The target is thiamine-phosphate synthase from Escherichia coli O9:H4.

Target sequence: MYQPDFPPVPFRLGLYPVVDSVQWIERLLDAGVRTLQLRIKDRRDEEVEADVVAAIALGRRYNARLFINDYWRLAIKHQAYGVHLGQEDLQATDLNAIRAAGLRLGVSTHDDMEIDVALAARPSYIALGHVFPTQTKQMPSAPQGLEQLARHVERLADYPTVAIGGVSLARAPAVIATGVGSIAVVSAITQAADWRLATAQLLEIAGVGDE

Starting binder: DDDDDDELIEQIKMFAFAFKIRINRMRRRFIKELSGDNISPEDRRRARRKFRRRIRRTVKFFIRKVRVLFKINKERKRLKRRRRRDRRRRDRRD

Here is the predicted structure of the unmutated complex.
Amino acid sequence: MYQPDFPPVPFRLGLYPVVDSVQWIERLLDAGVRTLQLRIKDRRDEEVEADVVAAIALGRRYNARLFINDYWRLAIKHQAYGVHLGQEDLQATDLNAIRAAGLRLGVSTHDDMEIDVALAARPSYIALGHVFPTQTKQMPSAPQGLEQLARHVERLADYPTVAIGGVSLARAPAVIATGVGSIAVVSAITQAADWRLATAQLLEIAGVGDE
Amino acid sequence: DDDDDDELIEQIKMFAFAFKIRINRMRRRFIKELSGDNISPEDRRRARRKFRRRIRRTVKFFIRKVRVLFKINKERKRLKRRRRRDRRRRDRRD
Repeated sequence: MYQPDFPPVPFRLGLYPVVDSVQWIERLLDAGVRTLQLRIKDRRDEEVEADVVAAIALGRRYNARLFINDYWRLAIKHQAYGVHLGQEDLQATDLNAIRAAGLRLGVSTHDDMEIDVALAARPSYIALGHVFPTQTKQMPSAPQGLEQLARHVERLADYPTVAIGGVSLARAPAVIATGVGSIAVVSAITQAADWRLATAQLLEIAGVGDE
Repeated sequence: DDDDDDELIEQIKMFAFAFKIRINRMRRRFIKELSGDNISPEDRRRARRKFRRRIRRTVKFFIRKVRVLFKINKERKRLKRRRRRDRRRRDRRD
């Protein structure tokens, strides 16, 4: 039974690009994306606050589900839609403050133990990765990653789930076939020769998400 | 063209693999649901109807996404023909 301690998200979040600039946020919103994450690494809050404010404002303008990665104090201060945290950040973060501010919470997980830890927090969604680890050269289909993803999706049947890690346009159909509600992508869009076409095709595969 | 069709075939193989896993897990859950309890004949029939509906929906989803894969492959081929035509025009102007 899906019973989050944070505001819920739809079971299907659809295509979920993860990008590191406000320019990318605006481009993707213009292209029809409605679930996305601003992920800026290794910066102090003061260095990224302007970008966080701008991204949140864009998310509101487009009525989109925009998540802020790691910077939970800024997300609270500027009333973001939600926050995304990794396992290490989950332990170091004041989850009560996020909950009290009414923000959604997404949590990264990599195995059954991390899923147990995440479920104890009762987040809005659970991210499952890395589906295709970069350290593992799996040819041609990376069937081990898909089998593990399918198992975790089945375990989490009612919970909104997001697949992440090495998901390309070529691999996206197989990922969505597991029944996962969402696919997070980075380089499949930002490194594509034609990012508008890649986004449109990924939207057809994964959808924009439920209301 | 042959390379594009090879890419489509690989996508379909990966998709079918993931779909097979999903169907097999649905089947195992259904079988477990029927075997572990004192289930009335009426409850058994209800569970079978629910399972058939879920399978039907999942198969329809599969068919719809296979059509998307063919659509994407067609667009890939169209873009490659356009690029060859544009290169020929540039080469002829040089």

All structures and binding changes here are computed predictions, not laboratory measurements.

## Step 1

In the starting binder, our first parent, R22 on helix 1 rests against target T178 and G179, while L79 on helix 2 grazes target L197. Does R22Y/L79K leave predicted binding unchanged?

Result: No, it drops sharply, and the parent stays. The variant has no reliable placement on the target. A rigid ring may fit poorly where arginine lay, or lysine may be unwelcome beside L197, but the swaps cannot be judged separately.

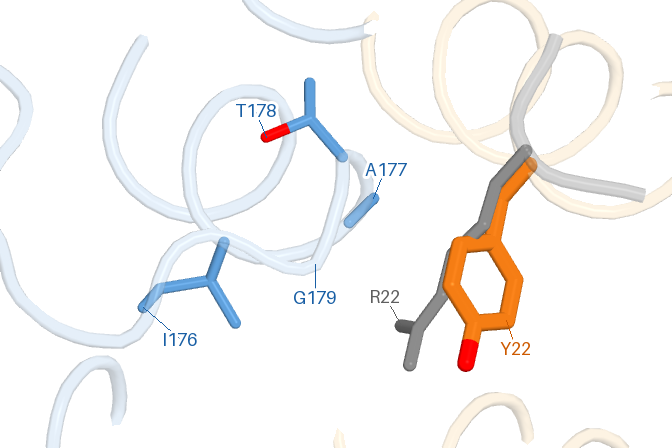
R22Y near target I176, A177, T178 and G179, with the old side chain gray, the new one orange and target residues blue. Only one of the repeated predictions is pictured each time, with dashes for its possible hydrogen bonds; a bond that most other predictions lack is treated as absent in the text.

## Step 2

K65, on binder helix 2, hydrogen-bonds to the backbone of target E204 and I205. Assume K65L is introduced. Is binding predicted to drop?

Result: No, it is predicted to rise, and this variant becomes the parent. L65 nestles against target I176, A177 and V208. Binder F61 also reaches A177, and R22 gains a salt bridge to target D210. Covering this nonpolar patch with leucine is probably worth more than the lysine's hydrogen bonding.

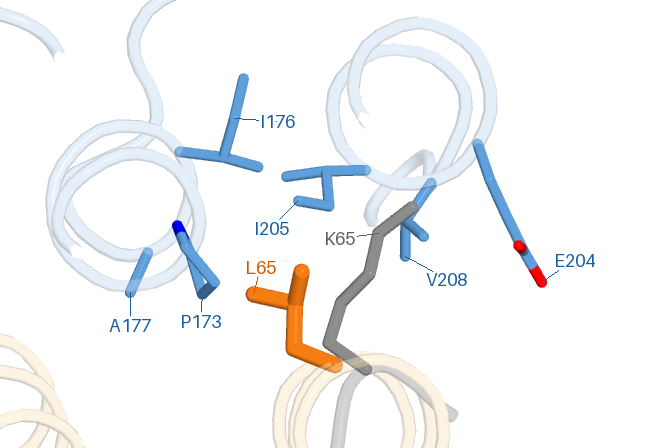
K65L among target P173, I176, A177, E204, I205 and V208.

## Step 3

Binder R25 forms a salt bridge with target E154 but sits near the like-charged R151. Binder R64 hydrogen-bonds to the backbone of target G209. Does R25V/R64A undermine what the parent does well?

Result: No, predicted binding keeps pace, and the parent is retained. V25 still touches R151 and E154, A64 only brushes target V208, and binder R54 now pairs with E154. Reduced repulsion and the replacement salt bridge may offset the losses.

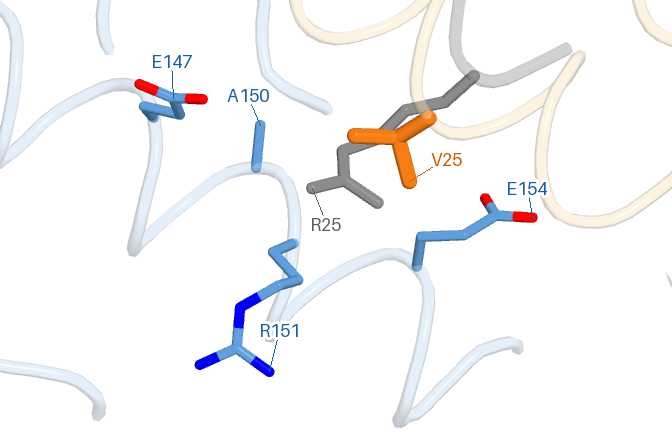
R25V beside target E147, A150, R151 and E154.

## Step 4

Binder F15 lies on target P173 and A177, and F17 on P143 and L146. Binder R22 engages A177, T178 and D210, while E75 hydrogen-bonds to target Q201. What verdict would you give F15A/F17K/R22E/E75Y?

Result: Strongly unfavourable; predicted binding falls steeply and the swaps are discarded. No dependable complex emerges. Removing aromatic surface and placing an acid near D210 could both hurt, though no single swap can be blamed.

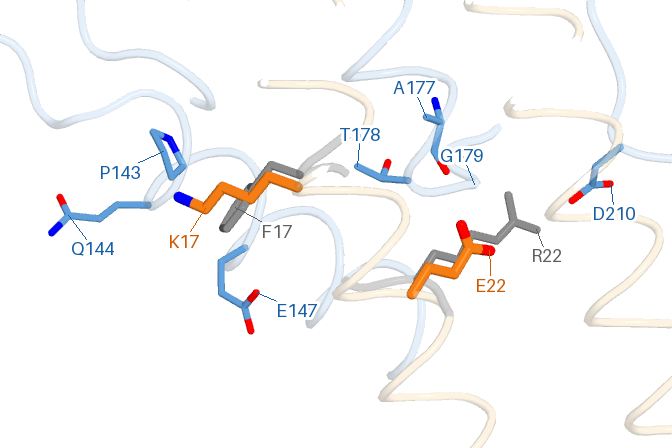
R22E and F17K overlaid on the parent's pose, near target P143, E147, A177, T178 and D210.

## Step 5

L69, on binder helix 2, makes only glancing contact with target P173. Does L69E weaken or strengthen the modelled association?

Result: It weakens it greatly, leaving no convincing binding arrangement, so L69 stays. The small lost contact hardly explains this. Glutamate may be costly to bury beside a nonpolar surface, or it may disturb the packing between the binder's helices.

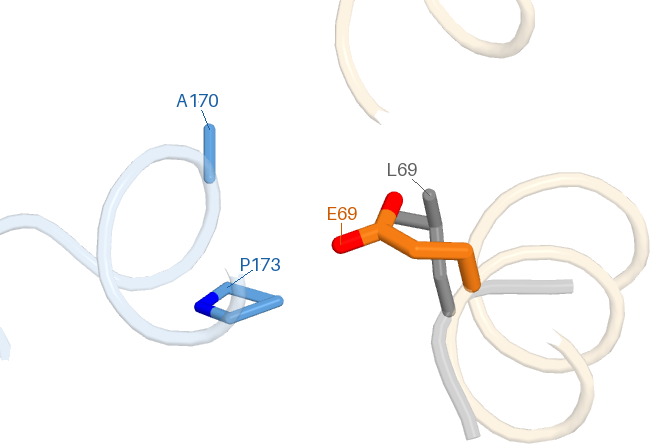
L69E near target A170 and P173.

## Step 6

Binder A18 touches target A174, and R57 touches E211. Binder F61 and L65 share the patch around target I176, A177 and V208. What happens to predicted affinity with A18I/R57K/F61Y/L65Q?

Result: It falls markedly, and the parent stands. The binder shifts: I18 meets target L146, A177 and T178, K57 has no lasting partner, Y61 keeps only I176, and Q65 moves to I205 and hydrogen-bonds to its backbone. Crowding at 18 and added polarity at 61 and 65 are plausible causes. The latter would agree with step 2, but neither is isolated here.

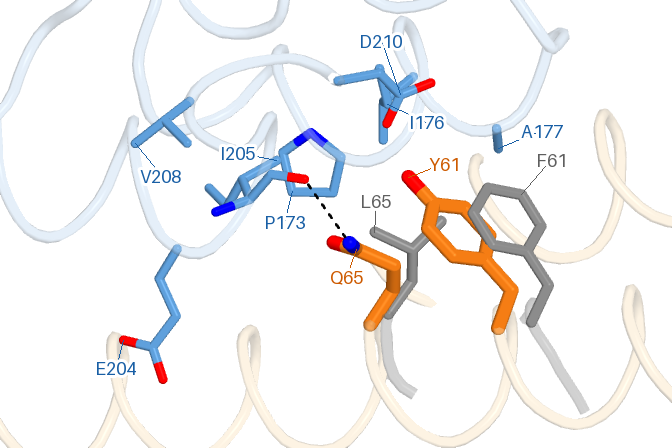
L65Q and F61Y near target P173, I176, A177, I205 and V208.

## Step 7

Binder D6 has no stable target contact, R25 and R29 both form salt bridges with target E154, and R64 bonds to the G209 backbone. Does D6Q/R25V/R29S/R64A leave predicted binding unchanged?

Result: No, it goes up, and all four swaps enter the parent. S29 hydrogen-bonds to E154, binder R54 supplies a salt bridge to it, and V25 lies against R151 and E154. A64 skims V208, and Q6 makes no lasting contact. Since R25V/R64A alone was neutral, the gain seems to need D6Q, R29S or both. Serine may help by thinning the positive charge near target R151 while still satisfying E154.

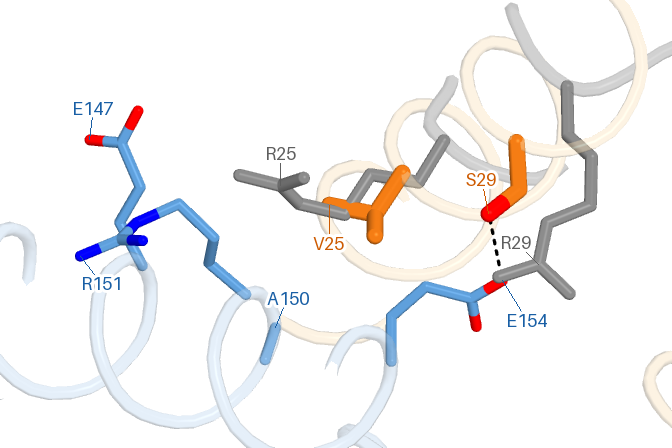
R25V and R29S beside target E147, A150, R151 and E154.

## Step 8

Binder R22 rests on target T178 and G179, M26 grazes E154, and R54 pairs with that same glutamate. Binder F61 covers target I176, V208 and G209. Assume R22P/M26E/R54E/F61P is introduced. Is binding predicted to drop?

Result: Yes, drastically, and the variant is dropped. It finds no trustworthy position on the target. Proline may disrupt each helix, and the new glutamates could repel E154; their separate effects are unknown.

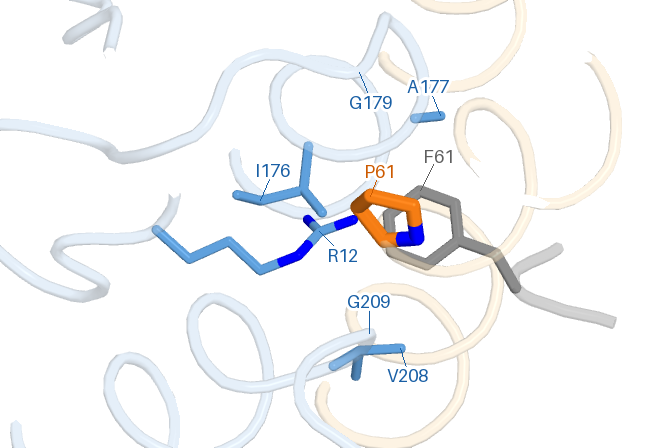
F61P overlaid on the parent's pose, near target I176, A177, V208 and G209.

## Step 9

R78, on binder helix 2, has no consistent partner on the target. Does R78K undermine the parent's predicted binding?

Result: No, it holds level, and the parent is unchanged. K78 is equally unengaged, so keeping the charge at a site off the interface probably changes little. Binder E75 loses its hydrogen bond to target Q201 without evident cost.

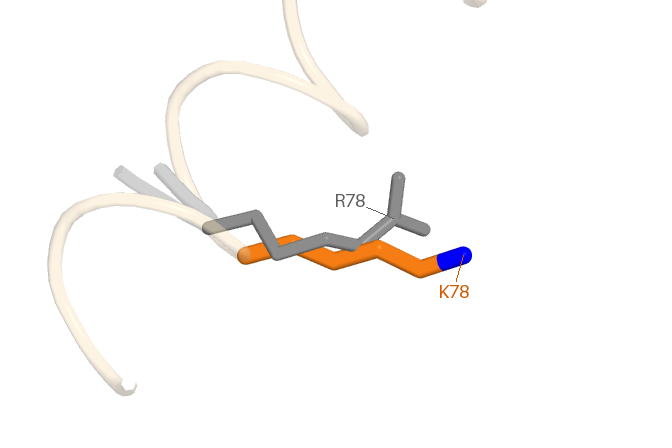
R78K, with no target residue close enough to draw.

## Step 10

On binder helix 1, F15 contacts target P173 and A177, while N24 has no regular partner. What verdict would you give F15L/N24R?

Result: Favourable; predicted binding goes up, making this the new parent. L15 keeps P173, and R24 forms a salt bridge with target E147. Elsewhere, binder L69 settles onto P173 and R83 pairs with target D194. The E147 pairing is an appealing explanation, but better packing around P173 could also contribute, and neither swap is tested alone.

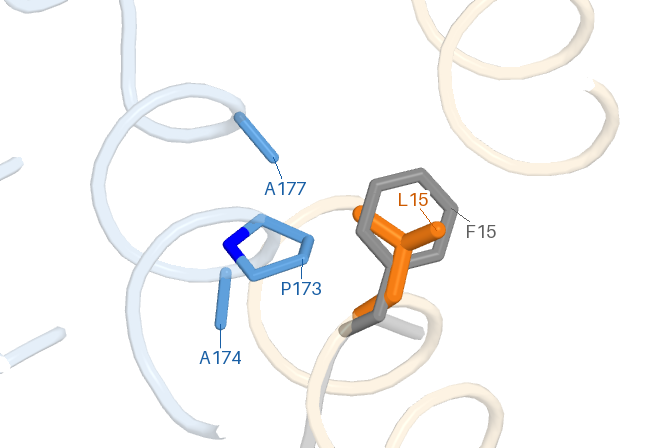
F15L near target P173, A174 and A177.

## Step 11

Binder M14 sits against target R171 and A174. Does M14L weaken or strengthen the modelled association?

Result: Neither, so M14 stays. Leucine keeps those contacts and adds target L146. Either nonpolar side chain appears to fill the site adequately, and an extra contact need not bring a gain.

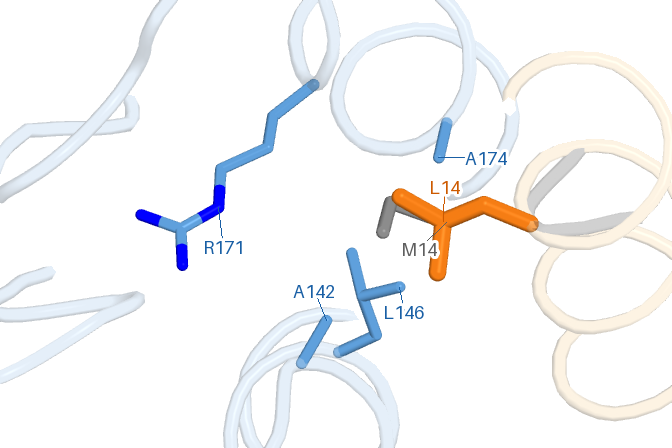
M14L among target A142, L146, R171 and A174.

## Step 12

R76, on binder helix 2, makes no sustained target contact. What happens to predicted affinity with R76H?

Result: It holds steady, and the swap is not kept. H76 just reaches target Q201, and binder E75 regains its hydrogen bond there. These peripheral interactions probably offer little advantage over bonding to water.

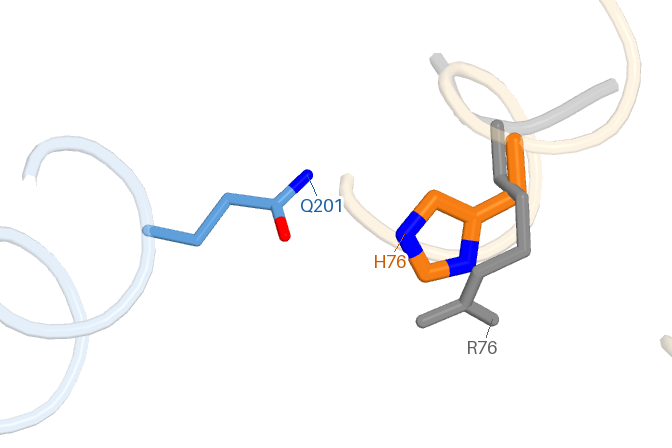
R76H beside target Q201.

## Step 13

Neither F19, on binder helix 1, nor I39, in the binder's loop, engages the target consistently. Does F19Y/I39V leave predicted binding unchanged?

Result: Yes, essentially, and the parent remains. Both conservative replacements stay off the interface. The salt bridge from binder R83 to target D194 disappears, suggesting that it contributes little.

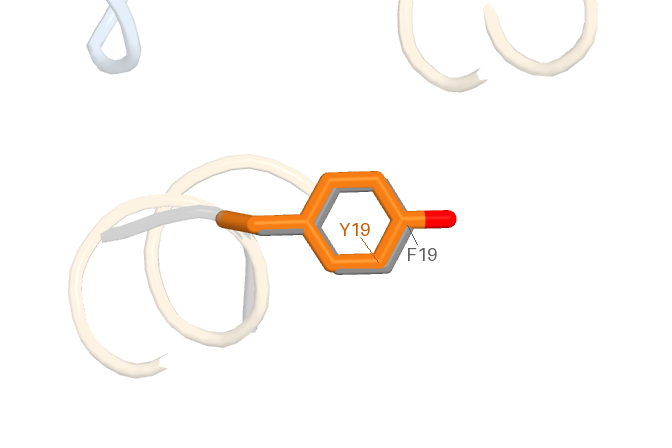
F19Y, with no target residue near enough to show.

## Step 14

Binder E75 lightly touches target Q201, while R76 has no fixed partner. Assume E75Q/R76H is introduced. Is binding predicted to drop?

Result: No, it is predicted to stay level, and neither swap is adopted. Both new residues hydrogen-bond to Q201, while binder R83 loses D194. As in step 12, polar contacts at this edge seem to matter little.

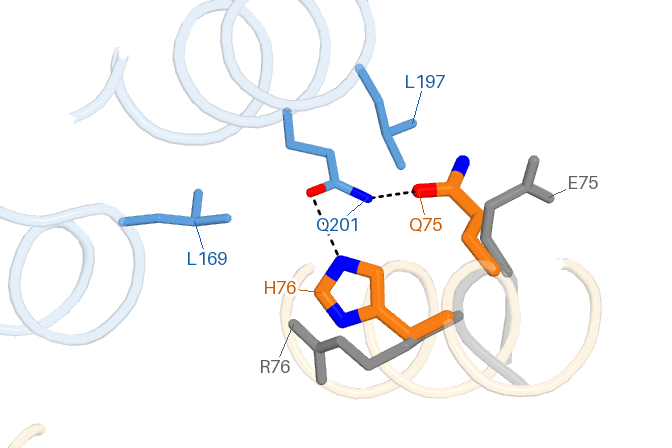
E75Q and R76H near target L169, L197 and Q201.

## Step 15

Binder F17 touches target P143, and V68 lies on E204 and I205. Binder K80 and D91 have no stable contacts. Does F17E/V68I/K80A/D91H undermine the parent's predicted binding?

Result: No, it keeps pace, and the parent is kept. E17 lets go of P143, I68 retains valine's partners, and A80 and H91 remain unengaged. The ring at 17 looks dispensable in this setting, unless another swap compensates.

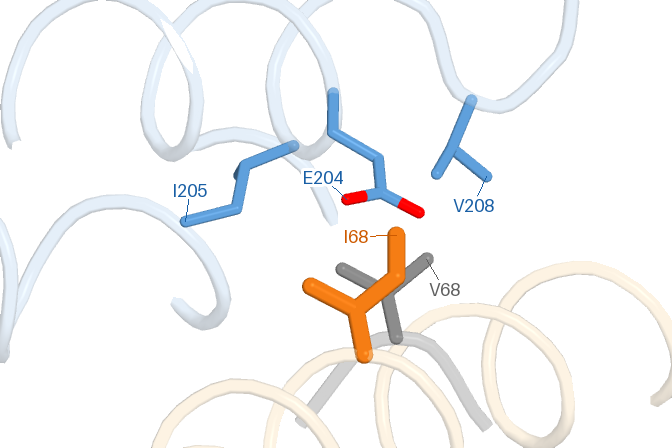
V68I beside target E204, I205 and V208.

## Step 16

Binder V68 again starts against target E204 and I205. What verdict would you give V68I alone?

Result: Neutral; predicted binding is flat, so V68 stays. Isoleucine keeps the same partners, while binder L65 gains target P173 and binder L79 and R83 lose L197 and D194. The site apparently accommodates the extra carbon without benefit, which also makes V68I unlikely to have hidden a loss in step 15.

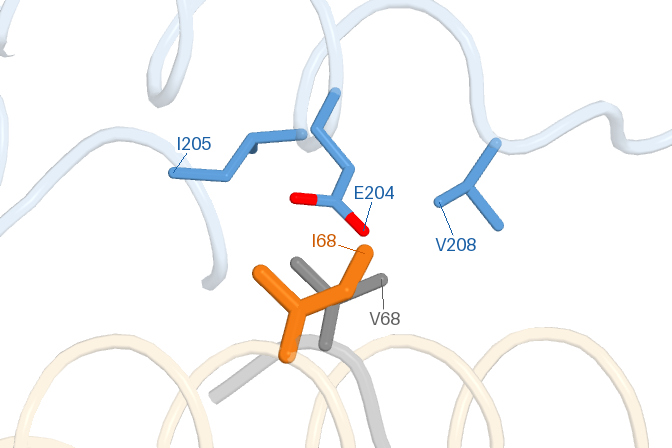
V68I on its own, near target E204, I205 and V208.

## What this target wants

The best design comes from step 10 and carries D6Q/F15L/N24R/R25V/R29S/R64A/K65L. It is predicted to bind far better than the start, with a confidently modelled interface.

Final binder: DDDDDQELIEQIKMLAFAFKIRIRVMRRSFIKELSGDNISPEDRRRARRKFRRRIRRTVKFFIALVRVLFKINKERKRLKRRRRRDRRRRDRRD

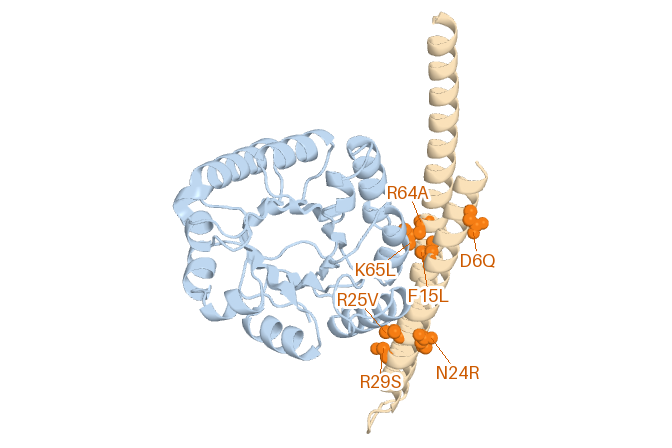
The final complex, with the target pale blue, the binder pale orange and side chains that differ from the start as orange spheres.

The predictions favour a nonpolar centre over target P173, A174, I176, A177 and V208. The clearest evidence supports leucine at binder position 65 and keeping leucine, rather than glutamate, at 69. Binder F61, L15 and the small A18 complete this surface, with methionine or leucine at 14 and valine or isoleucine at 68 alongside.

Around that centre, they favour partners for the target's acids: binder R24 for E147, and S29 and R54 for E154, with uncharged V25 beside target R151. These features arose in combined swaps, so their individual worth is uncertain. Binder R22 is prudent to keep, since every variant replacing it fares badly, though always with other changes.

The predictions argue against charged or polar side chains in the centre and, less directly, against bulk at 18, prolines within the helices and acids facing target E154 or D210. Added hydrogen bonds to target Q201 and conservative swaps away from the interface bring no predicted gain.